# Recognizing a charged strand-and-loop surface on a DUF6894 protein

The DUF6894 domain-containing protein from Devosia posed a problem of mixed chemistry. Arginines and glutamates lay close together on its strands, beside aromatic side chains and a glycine-containing loop with exposed backbone. An antibody Fv had to accommodate all of these at once.

Target sequence: MPRYFFHVRDGQYLPDLSGTLCESDEQARAQAISAASEMIVQLGARFFDLRGWQMRVEEEGGRPLFTLYFSGLIVAAE

Starting Fv: VH: QVQLVQSGAEVKKPGASVKVSCKASGYTFTSYGISWVRQAPGQGLEWMGVIYRGGITNYAQKLQGRVTMTTDTSTSTAYMELRSLRSDDTAVYYCARIGSEGKIVWGQGTTVTVSS VL: DIQMTQSPSSLSASVGDRVTITCRASEDIDFFLSWYQQKPGKAPKLLIYAAKILQTGVPSRFSGSGSGTDFTLTISSLQPEDFATYYCQQRFDGYTFGQGTKLEIK

Predicted complex (target, then binder):
Amino acid sequence: MPRYFFHVRDGQYLPDLSGTLCESDEQARAQAISAASEMIVQLGARFFDLRGWQMRVEEEGGRPLFTLYFSGLIVAAE
Amino acid sequence: QVQLVQSGAEVKKPGASVKVSCKASGYTFTSYGISWVRQAPGQGLEWMGVIYRGGITNYAQKLQGRVTMTTDTSTSTAYMELRSLRSDDTAVYYCARIGSEGKIVWGQGTTVTVSS
Amino acid sequence: DIQMTQSPSSLSASVGDRVTITCRASEDIDFFLSWYQQKPGKAPKLLIYAAKILQTGVPSRFSGSGSGTDFTLTISSLQPEDFATYYCQQRFDGYTFGQGTKLEIK
């Protein structure tokens, strides 16, 4: 069963040193969405203090799969 | 101890092919990708391509169609074959173990000389 | 393929100098950039990965900065063993290198 790594950047680089076993690339995509949602919820309003939030997913041998990007923009008054 | 040992030097004529081997030891071979890099005399490093778990490859655009990368998991050996050789393919060819950040290991290099 | 452009191509400096080498990617590579040192007849040696993180055993006079498309390697006080060729490499999609920067003694 392949191991996948979910590296996060939320203003600083937060590498995934442990990884997670997933049966397939498809399951890694689902895991990424679930993990990203949880992490963003934990940030709450501080999410808007970031200059973007990213998660890059790689298979254990270095093969890249995708990057998730999340951002918000507060519209300035007036 | 992680080690990549490459096959010996080769001299080829234009139009021929070369196949360089890279034998890995000291780690779980299928857990890491193998990247191939070449360096012509007095020139910079040129990435050629990579082979990952399951035989998935990504080749540099310049070499697409002339290069084939394979592995033999039973012998923990990666191979790079370059076809239709030209004199500007003269270089030192390296294999490198690719993985999570900071885990790179290089082979010793294989000199390939293409001359008429 | 993502193209990496280094500047300068060569540089002369004296021991003790502060040296700066830059690297520009043709597209946003986030922080997936490594710096290597290479001496003649040797395989490259990894100095910095993830744009800023020093590889184990690399002296603290080396530092990296940047993200996105523009990156910098800095040597704060040049030592005799630092005269070599330096390469940036992206690892965002493929593993392409810059053309190199040769650092020579004055």
């Amino acid at each position: 069963m392949p191991r996948y790594f979910f590296h996060v950047r939320d203003g600083q680089y937060l590498p995934d040193l442990s990884g997670t076993l997933c049966e397939s690339d498809e399951q890694a995509r689902a895991q990424a969405i679930s993990a990203a949602s949880e992490m963003i919820v934990q940030l709450g309003a501080r999410f808007f203090d970031l200059r973007g939030w990213q998660m890059r997913v790689e298979e254990e041998g270095g093969r890249p799969l995708f990057t998730l990007y999340f951002s918000g923009l507060i519209v300035a008054a007036e | 101890q992680v080690q990549l040992v490459q096959s010996g030097a080769e001299v080829k004529k234009p139009g021929a092919s070369v196949k360089v081997s890279c034998k890995a030891s000291g780690y779980t071979f299928t857990s890491y990708g193998i990247s191939w890099v070449r360096q012509a005399p007095g020139q910079g490093l040129e990435w050629m391509g990579v082979i990952y778990r399951g035989g998935i490859t990504n080749y540099a655009q310049k070499l697409q169609g002339r290069v084939t990368m394979t592995t033999d998991t039973s012998t923990s050996t990666a191979y790079m074959e370059l076809r239709s050789l030209r004199s500007d393919d003269t270089a030192v060819y390296y294999c490198a173990r690719i993985g999570s950040e900071g885990k790179i290991v290089w082979g010793q290099g294989t000199t390939v000389t293409v001359s008429s | 393929d993502i193209q990496m452009t280094q500047s300068p191509s060569s540089l002369s400096a004296s021991v003790g100098d502060r040296v700066t080498i830059t690297c520009r990617a043709s597209e946003d590579i986030d922080f997936f950039l490594s710096w290597y040192q290479q001496k003649p007849g040797k395989a490259p040696k990894l100095l910095i990965y993830a744009a800023k993180i020093l590889q184990t055993g690399v002296p603290s006079r080396f530092s990296g900065s940047g993200s996105g498309t523009d990156f910098t390697l800095t040597i704060s006080s040049l030592q005799p063993e630092d005269f070599a060729t330096y390469y940036c490499q992206q690892r965002f999609d493929g593993y392409t290198f810059g053309q190199g920067t040769k650092l020579e003694i004055k």

Every structure and every effect on binding described here came from computation, not experiment. HC and LC mark the antibody's heavy and light chains, each numbered sequentially, and residues without a chain label belong to the target.

## 1. LC F31M + LC F32S

LC Phe31 originally rested against Arg9 and Tyr13, and LC Phe32 against Arg56. Replacing both gave a poorer predicted binder than the starting design. The variant could not be placed reliably on the target, perhaps because a flexible methionine and a small serine could not supply the flat faces of the rings.

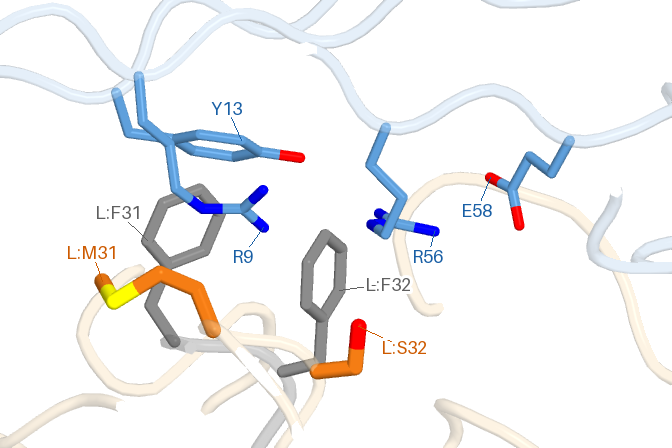
LC F31M + LC F32S near Arg9, Tyr13 and Arg56, with old side chains gray, new ones orange and target residues blue. Dashes in these pictures mark polar contacts in a single prediction; some don't hold up in repeat predictions, and the text doesn't count them.

## 2. HC Y32H + LC A50V

HC Tyr32 only grazed Gly61, while LC Ala50 lay against Tyr13. Predicted binding was essentially unchanged, and the starting design was retained. Both new residues made the same contacts as their predecessors, suggesting some tolerance at these positions.

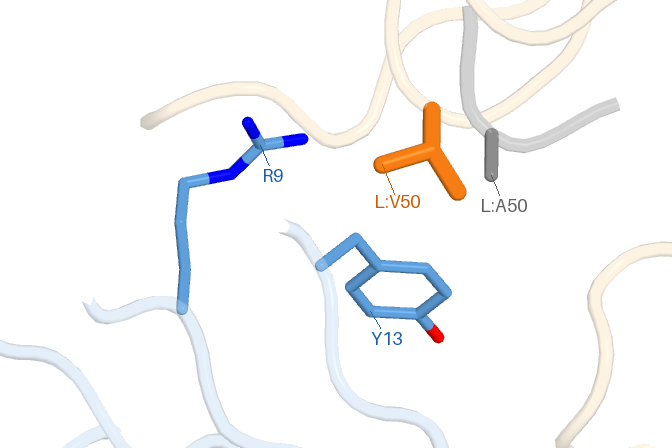
LC A50V beside target Arg9 and Tyr13.

## 3. HC Y52E + LC unchanged, with HC I56Q

HC Tyr52 covered Gly62 and Arg63, and HC Ile56 also leaned on Arg63. The replacements were predicted to destabilize the complex severely, and no dependable binding geometry emerged. Any attraction between glutamate and Arg63 apparently failed to compensate for the lost aromatic and aliphatic surface.

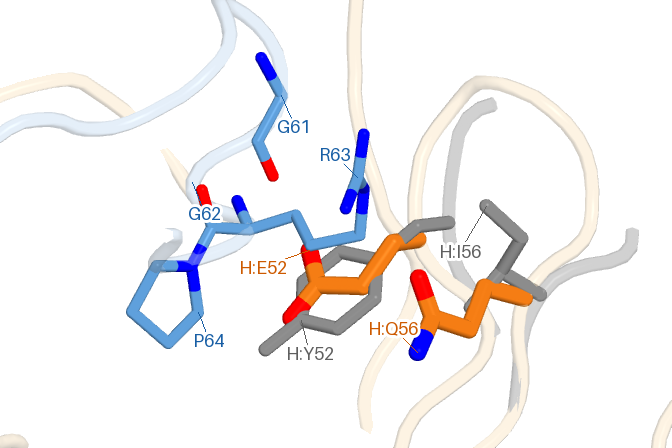
HC Y52E + HC I56Q superimposed on the earlier design's pose, beside target Gly61 to Pro64.

## 4. HC Y32L + LC F92D

HC Tyr32 had little contact with Gly61, and LC Phe92 hydrogen-bonded to Arg56 through its backbone. This variant was expected to be a much weaker binder. Its position on the target was uncertain, so contacts could not explain the loss. Aspartate could in principle have made the same backbone bond.

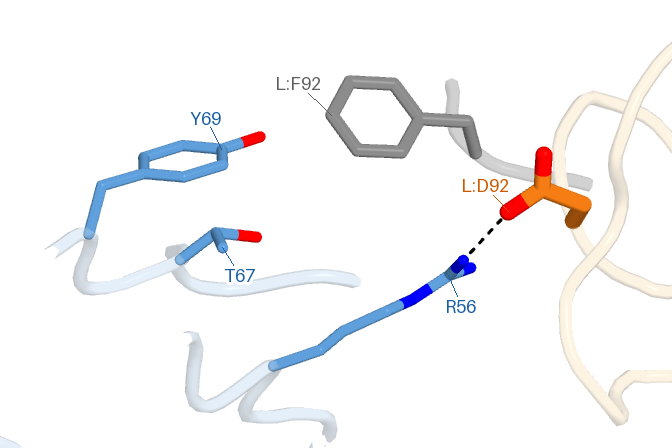
LC F92D with target Arg56, Thr67 and Tyr69.

## 5. HC G99H + LC R91F

HC Gly99 brushed Gly61 and Gly62, while LC Arg91 formed a salt bridge with Glu58 and a backbone hydrogen bond to Arg56. The pair of replacements was predicted to diminish binding greatly. No reliable arrangement was found; loss of the ion pair and crowding at the former glycine were both plausible causes.

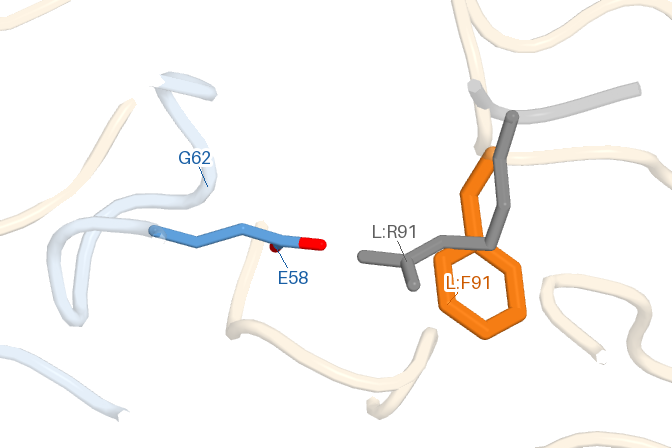
LC R91F near target Glu58 and Gly62.

## 6. HC S31T + HC S100V

HC Ser31 touched Glu60 and shared a main-chain hydrogen bond with Gly61, whereas HC Ser100 had no persistent partner. The variant was a better predicted binder and became the best design so far.

HC Thr31 preserved the serine's contacts. HC Val100 settled against Phe5, Glu58 and Glu60 and bonded backbone to backbone with Glu60. Its branched hydrocarbon probably suited the phenyl ring and the glutamates' methylene groups, although the two replacements were not separated. Elsewhere, contacts shifted: LC Asp28 gained a salt bridge with Arg9, for example, while HC Glu101 lost its hydrogen bond to Tyr13.

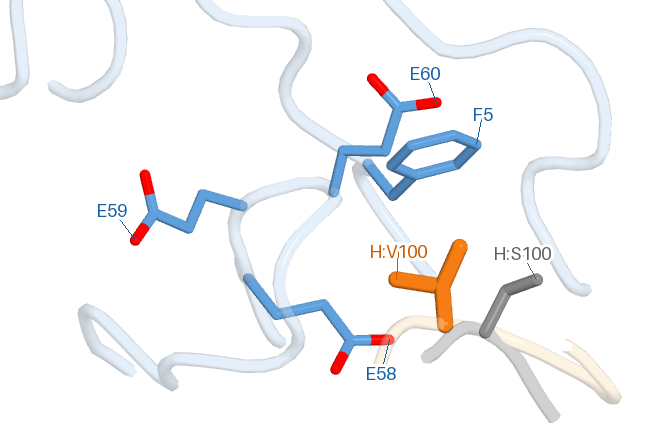
HC S100V among target Phe5, Glu58, Glu59 and Glu60.

## 7. HC E101Q + HC K103M

HC Glu101 now lay against Leu17, and HC Lys103 made no lasting target contact. Neutralizing both was predicted to stabilize the complex, and the replacements were carried forward. Neither new residue engaged the target steadily, but HC Tyr32 gained a hydrogen bond to Glu60 and packing against Glu60 and Gly61. The benefit may therefore have been indirect, through a change in loop position.

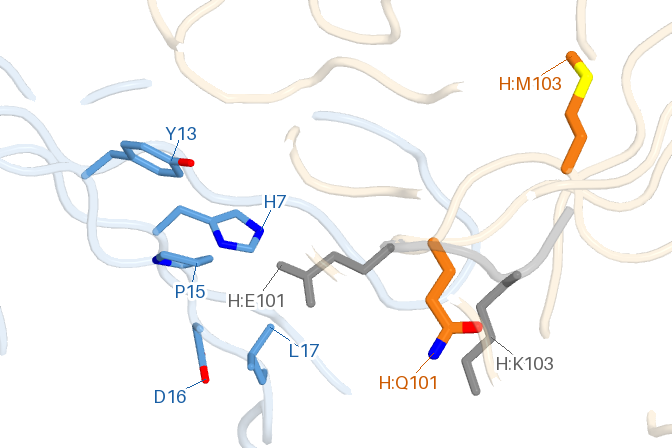
HC E101Q + HC K103M with target His7, Tyr13 and Pro15 to Leu17.

## 8. HC G99L + LC F92Q

HC Gly99 skimmed the loop from Glu60 to Gly62, and LC Phe92 both packed against and hydrogen-bonded to Arg56. The result was a far poorer predicted binder than the best design so far. LC Gln92 added a side-chain hydrogen bond to Arg56, but the ring's packing disappeared, HC Thr31 lost its hold on Glu60 and Gly61, and HC Ile56 left Arg63. Leucine's bulk may have displaced the heavy chain from the loop.

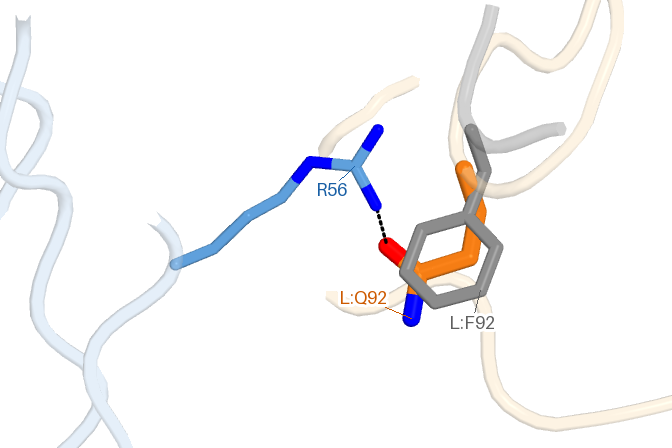
LC F92Q beside target Arg56.

## 9. HC T31S + HC V100S

These replacements restored serine where HC Thr31 met Glu60 and Gly61 and where HC Val100 met Phe5, Glu58 and Glu60. The reversion was predicted to diminish binding. HC Ser100 kept Phe5 and the backbone bond to Glu60 but lost the glutamate packing, while HC Ser31 scarcely reached Gly61. This supported the value of the branched pair seen in variant 6.

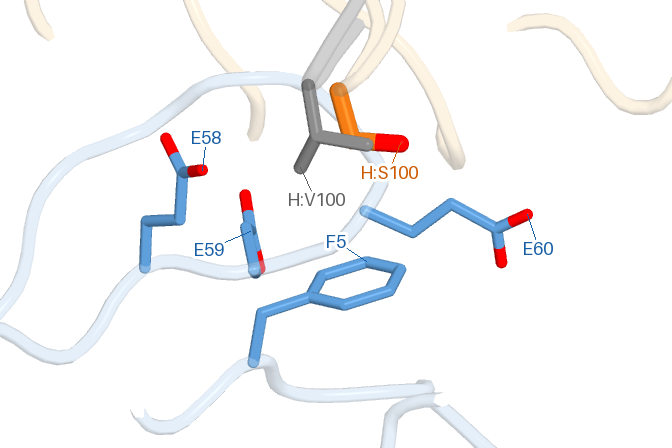
HC V100S facing target Phe5 and Glu58 to Glu60.

## 10. HC I98N + LC F32K

HC Ile98 sat at the fringe of Gly61 and Gly62, and LC Phe32 lay against His7 and Arg56. A much weaker binder was expected from this combination. HC Asn98 hydrogen-bonded to the Gly61 backbone and LC Lys32 paired with Glu58, but LC Arg91 lost its own bridge to that glutamate. The lysine seemed merely to exchange one ion pair for another, while sacrificing a ring and bringing positive charge near Arg56.

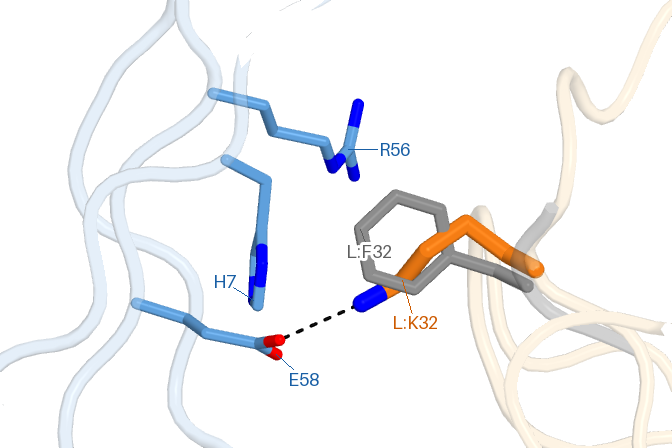
LC F32K among target His7, Arg56 and Glu58.

## 11. HC Y52Q + LC F31M

HC Tyr52 spanned Gly62, Arg63 and Pro64, while LC Phe31 contacted His7, Tyr13 and Pro15. Removing both rings was predicted to destabilize the complex. HC Gln52 bonded to the Gly62 backbone but packed only against Arg63, and LC Met31 retained only Tyr13. HC Thr31 and HC Ile56 also lost their loop contacts. The narrower, flexible side chains probably covered these broad patches less well.

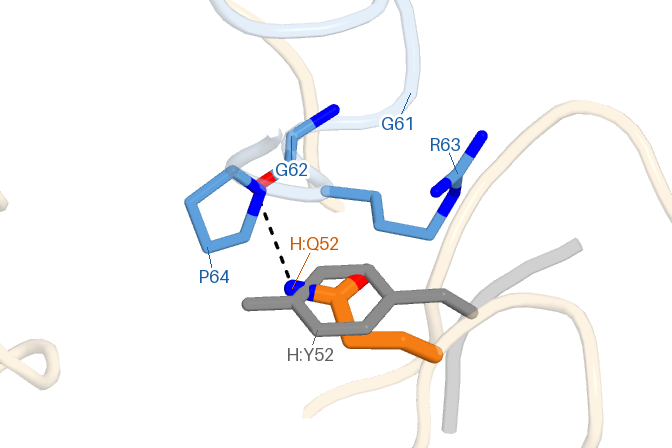
HC Y52Q alongside target Gly61 to Pro64.

## 12. HC V100A + LC D30G

HC Val100 occupied the patch formed by Phe5, Glu58 and Glu60, and LC Asp30 paired with Arg9. Trimming both produced a poorer predicted binder. HC Ala100 made only glancing contact and lacked the backbone bond to Glu60, while LC Gly30 could form no salt bridge. Either loss could have accounted for the decline.

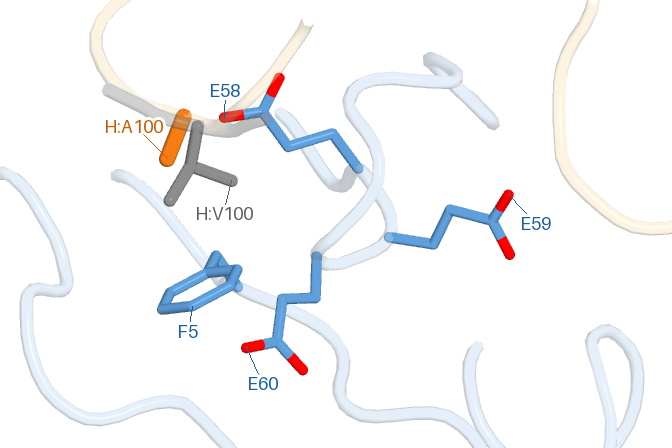
HC V100A near target Phe5 and Glu58 to Glu60.

## 13. HC Y52R + LC F32G

HC Tyr52 lay along Gly62 to Pro64, and LC Phe32 covered His7 and Arg56. This variant was expected to be a far weaker binder, and its placement remained unresolved. Likely liabilities were the loss of both rings and the introduction of positive charge at a position that had faced Arg63.

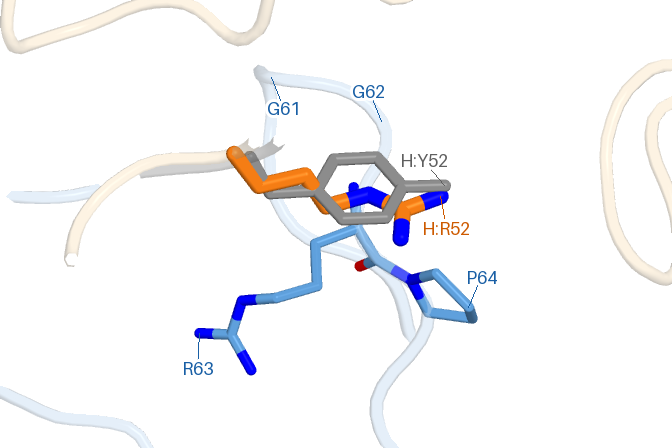
HC Y52R overlaid on the earlier design's pose, with target Gly61 to Pro64.

## 14. HC V100S + LC F92D

HC Val100 supplied packing against Phe5, Glu58 and Glu60, as LC Phe92 did against Arg56. The polar replacements were predicted to diminish binding. Both backbone hydrogen bonds survived, and LC Asp92 formed a salt bridge with Arg56. However, HC Ser100 packed only against Phe5, and HC Thr31 and HC Ile56 lost their loop contacts. The new ion pair apparently did not repay these losses.

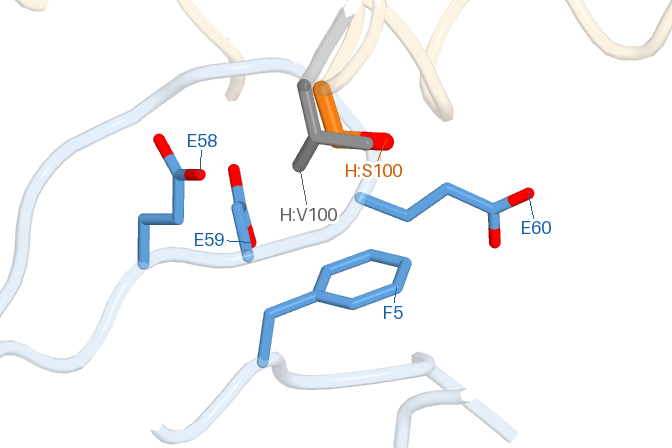
HC V100S beside target Phe5, Glu58, Glu59 and Glu60.

## 15. HC I98D + LC D28Y

HC Ile98 lightly touched Gly61 and Gly62, while LC Asp28 formed a salt bridge with Arg9. The variant was a poorer predicted binder. LC Tyr28 only brushed Arg9 and Gln54, and HC Asp98 hardly met Gly61. LC Ala50 gained a backbone bond to Tyr13, but the hydrogen bond from HC Tyr32 to Glu60 and the bridge from LC Arg91 to Glu58 vanished. Removing an acid from Arg9 and adding one near the glutamate-rich segment may both have been costly.

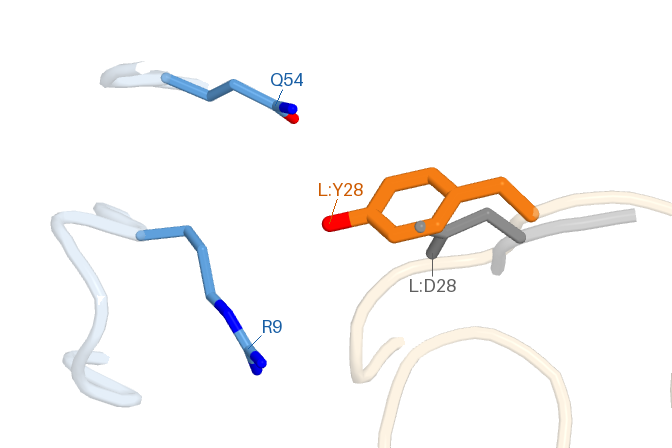
LC D28Y near target Arg9 and Gln54.

## 16. HC I98T + LC D30E

HC Ile98 again offered only marginal contact with Gly61 and Gly62, and LC Asp30 was paired with Arg9. These replacements were predicted to boost binding and were kept. LC Glu30 maintained the salt bridge and also packed against Tyr13, plausibly owing to its extra methylene.

HC Thr98 remained peripheral, but HC Arg53 gained a hydrogen bond to Tyr4 and a salt bridge with Asp25. HC Tyr52 bonded to the Gly62 backbone as LC Tyr95 released it. A small repositioning of the antibody may have contributed, and neither replacement could be credited alone.

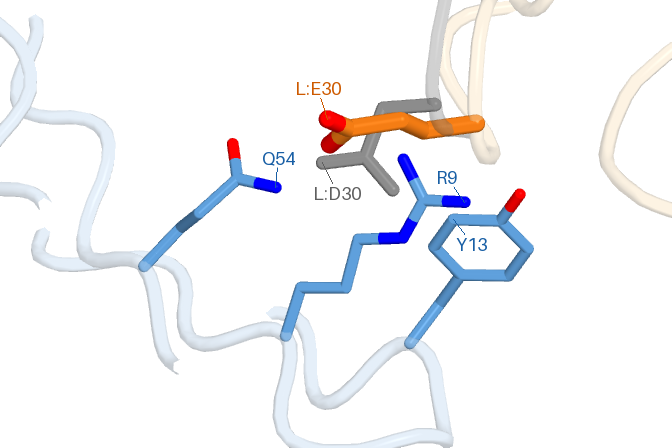
LC D30E with target Arg9, Tyr13 and Gln54.

## What the site asked of a binder

Variant 16 was the best design overall and a far better predicted binder than the start, with a confidently modelled interface. It carried HC S31T + HC I98T + HC S100V + HC E101Q + HC K103M + LC D30E.

Final Fv: VH: QVQLVQSGAEVKKPGASVKVSCKASGYTFTTYGISWVRQAPGQGLEWMGVIYRGGITNYAQKLQGRVTMTTDTSTSTAYMELRSLRSDDTAVYYCARTGVQGMIVWGQGTTVTVSS VL: DIQMTQSPSSLSASVGDRVTITCRASEDIEFFLSWYQQKPGKAPKLLIYAAKILQTGVPSRFSGSGSGTDFTLTISSLQPEDFATYYCQQRFDGYTFGQGTKLEIK

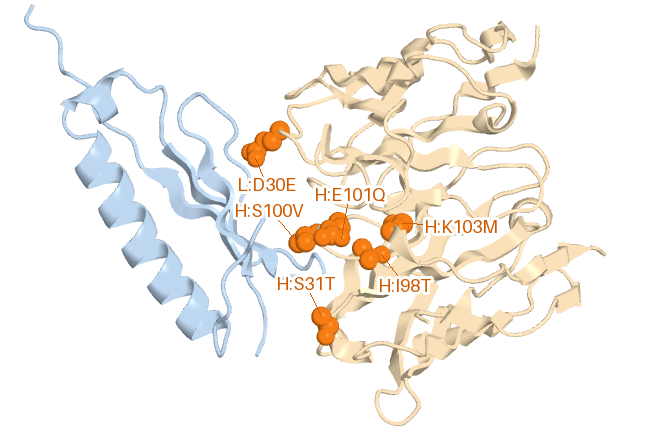
The final complex, with the target pale blue, the antibody pale orange and side chains that differ from the start as orange spheres.

Because replacements came in pairs, preferences at single positions remained inferences. The predictions favored aromatic faces at HC 52 over Gly61 to Pro64, at LC 31 against His7, Tyr13 and Pro15, and at LC 32 and LC 92 against Arg56. They also favored compact branched residues: HC Val100 against Phe5 and its neighboring glutamates, HC Thr31 at Glu60, and HC Ile56 at Arg63. Backbone bonds from HC Thr31, HC Gly33 and HC Val100 held the target loop, aided by the side chain of HC Tyr32.

The preferred charges had specific partners: acids at LC 28 and LC 30 for Arg9, LC Arg91 for Glu58, and HC Arg53 for Asp25 and Glu59. Neutral residues were favored together at HC 101 and HC 103. The predictions argued against bulk at HC 99, positive charge beside Arg56 or Arg63, and giving up established packing for a new hydrogen bond or salt bridge.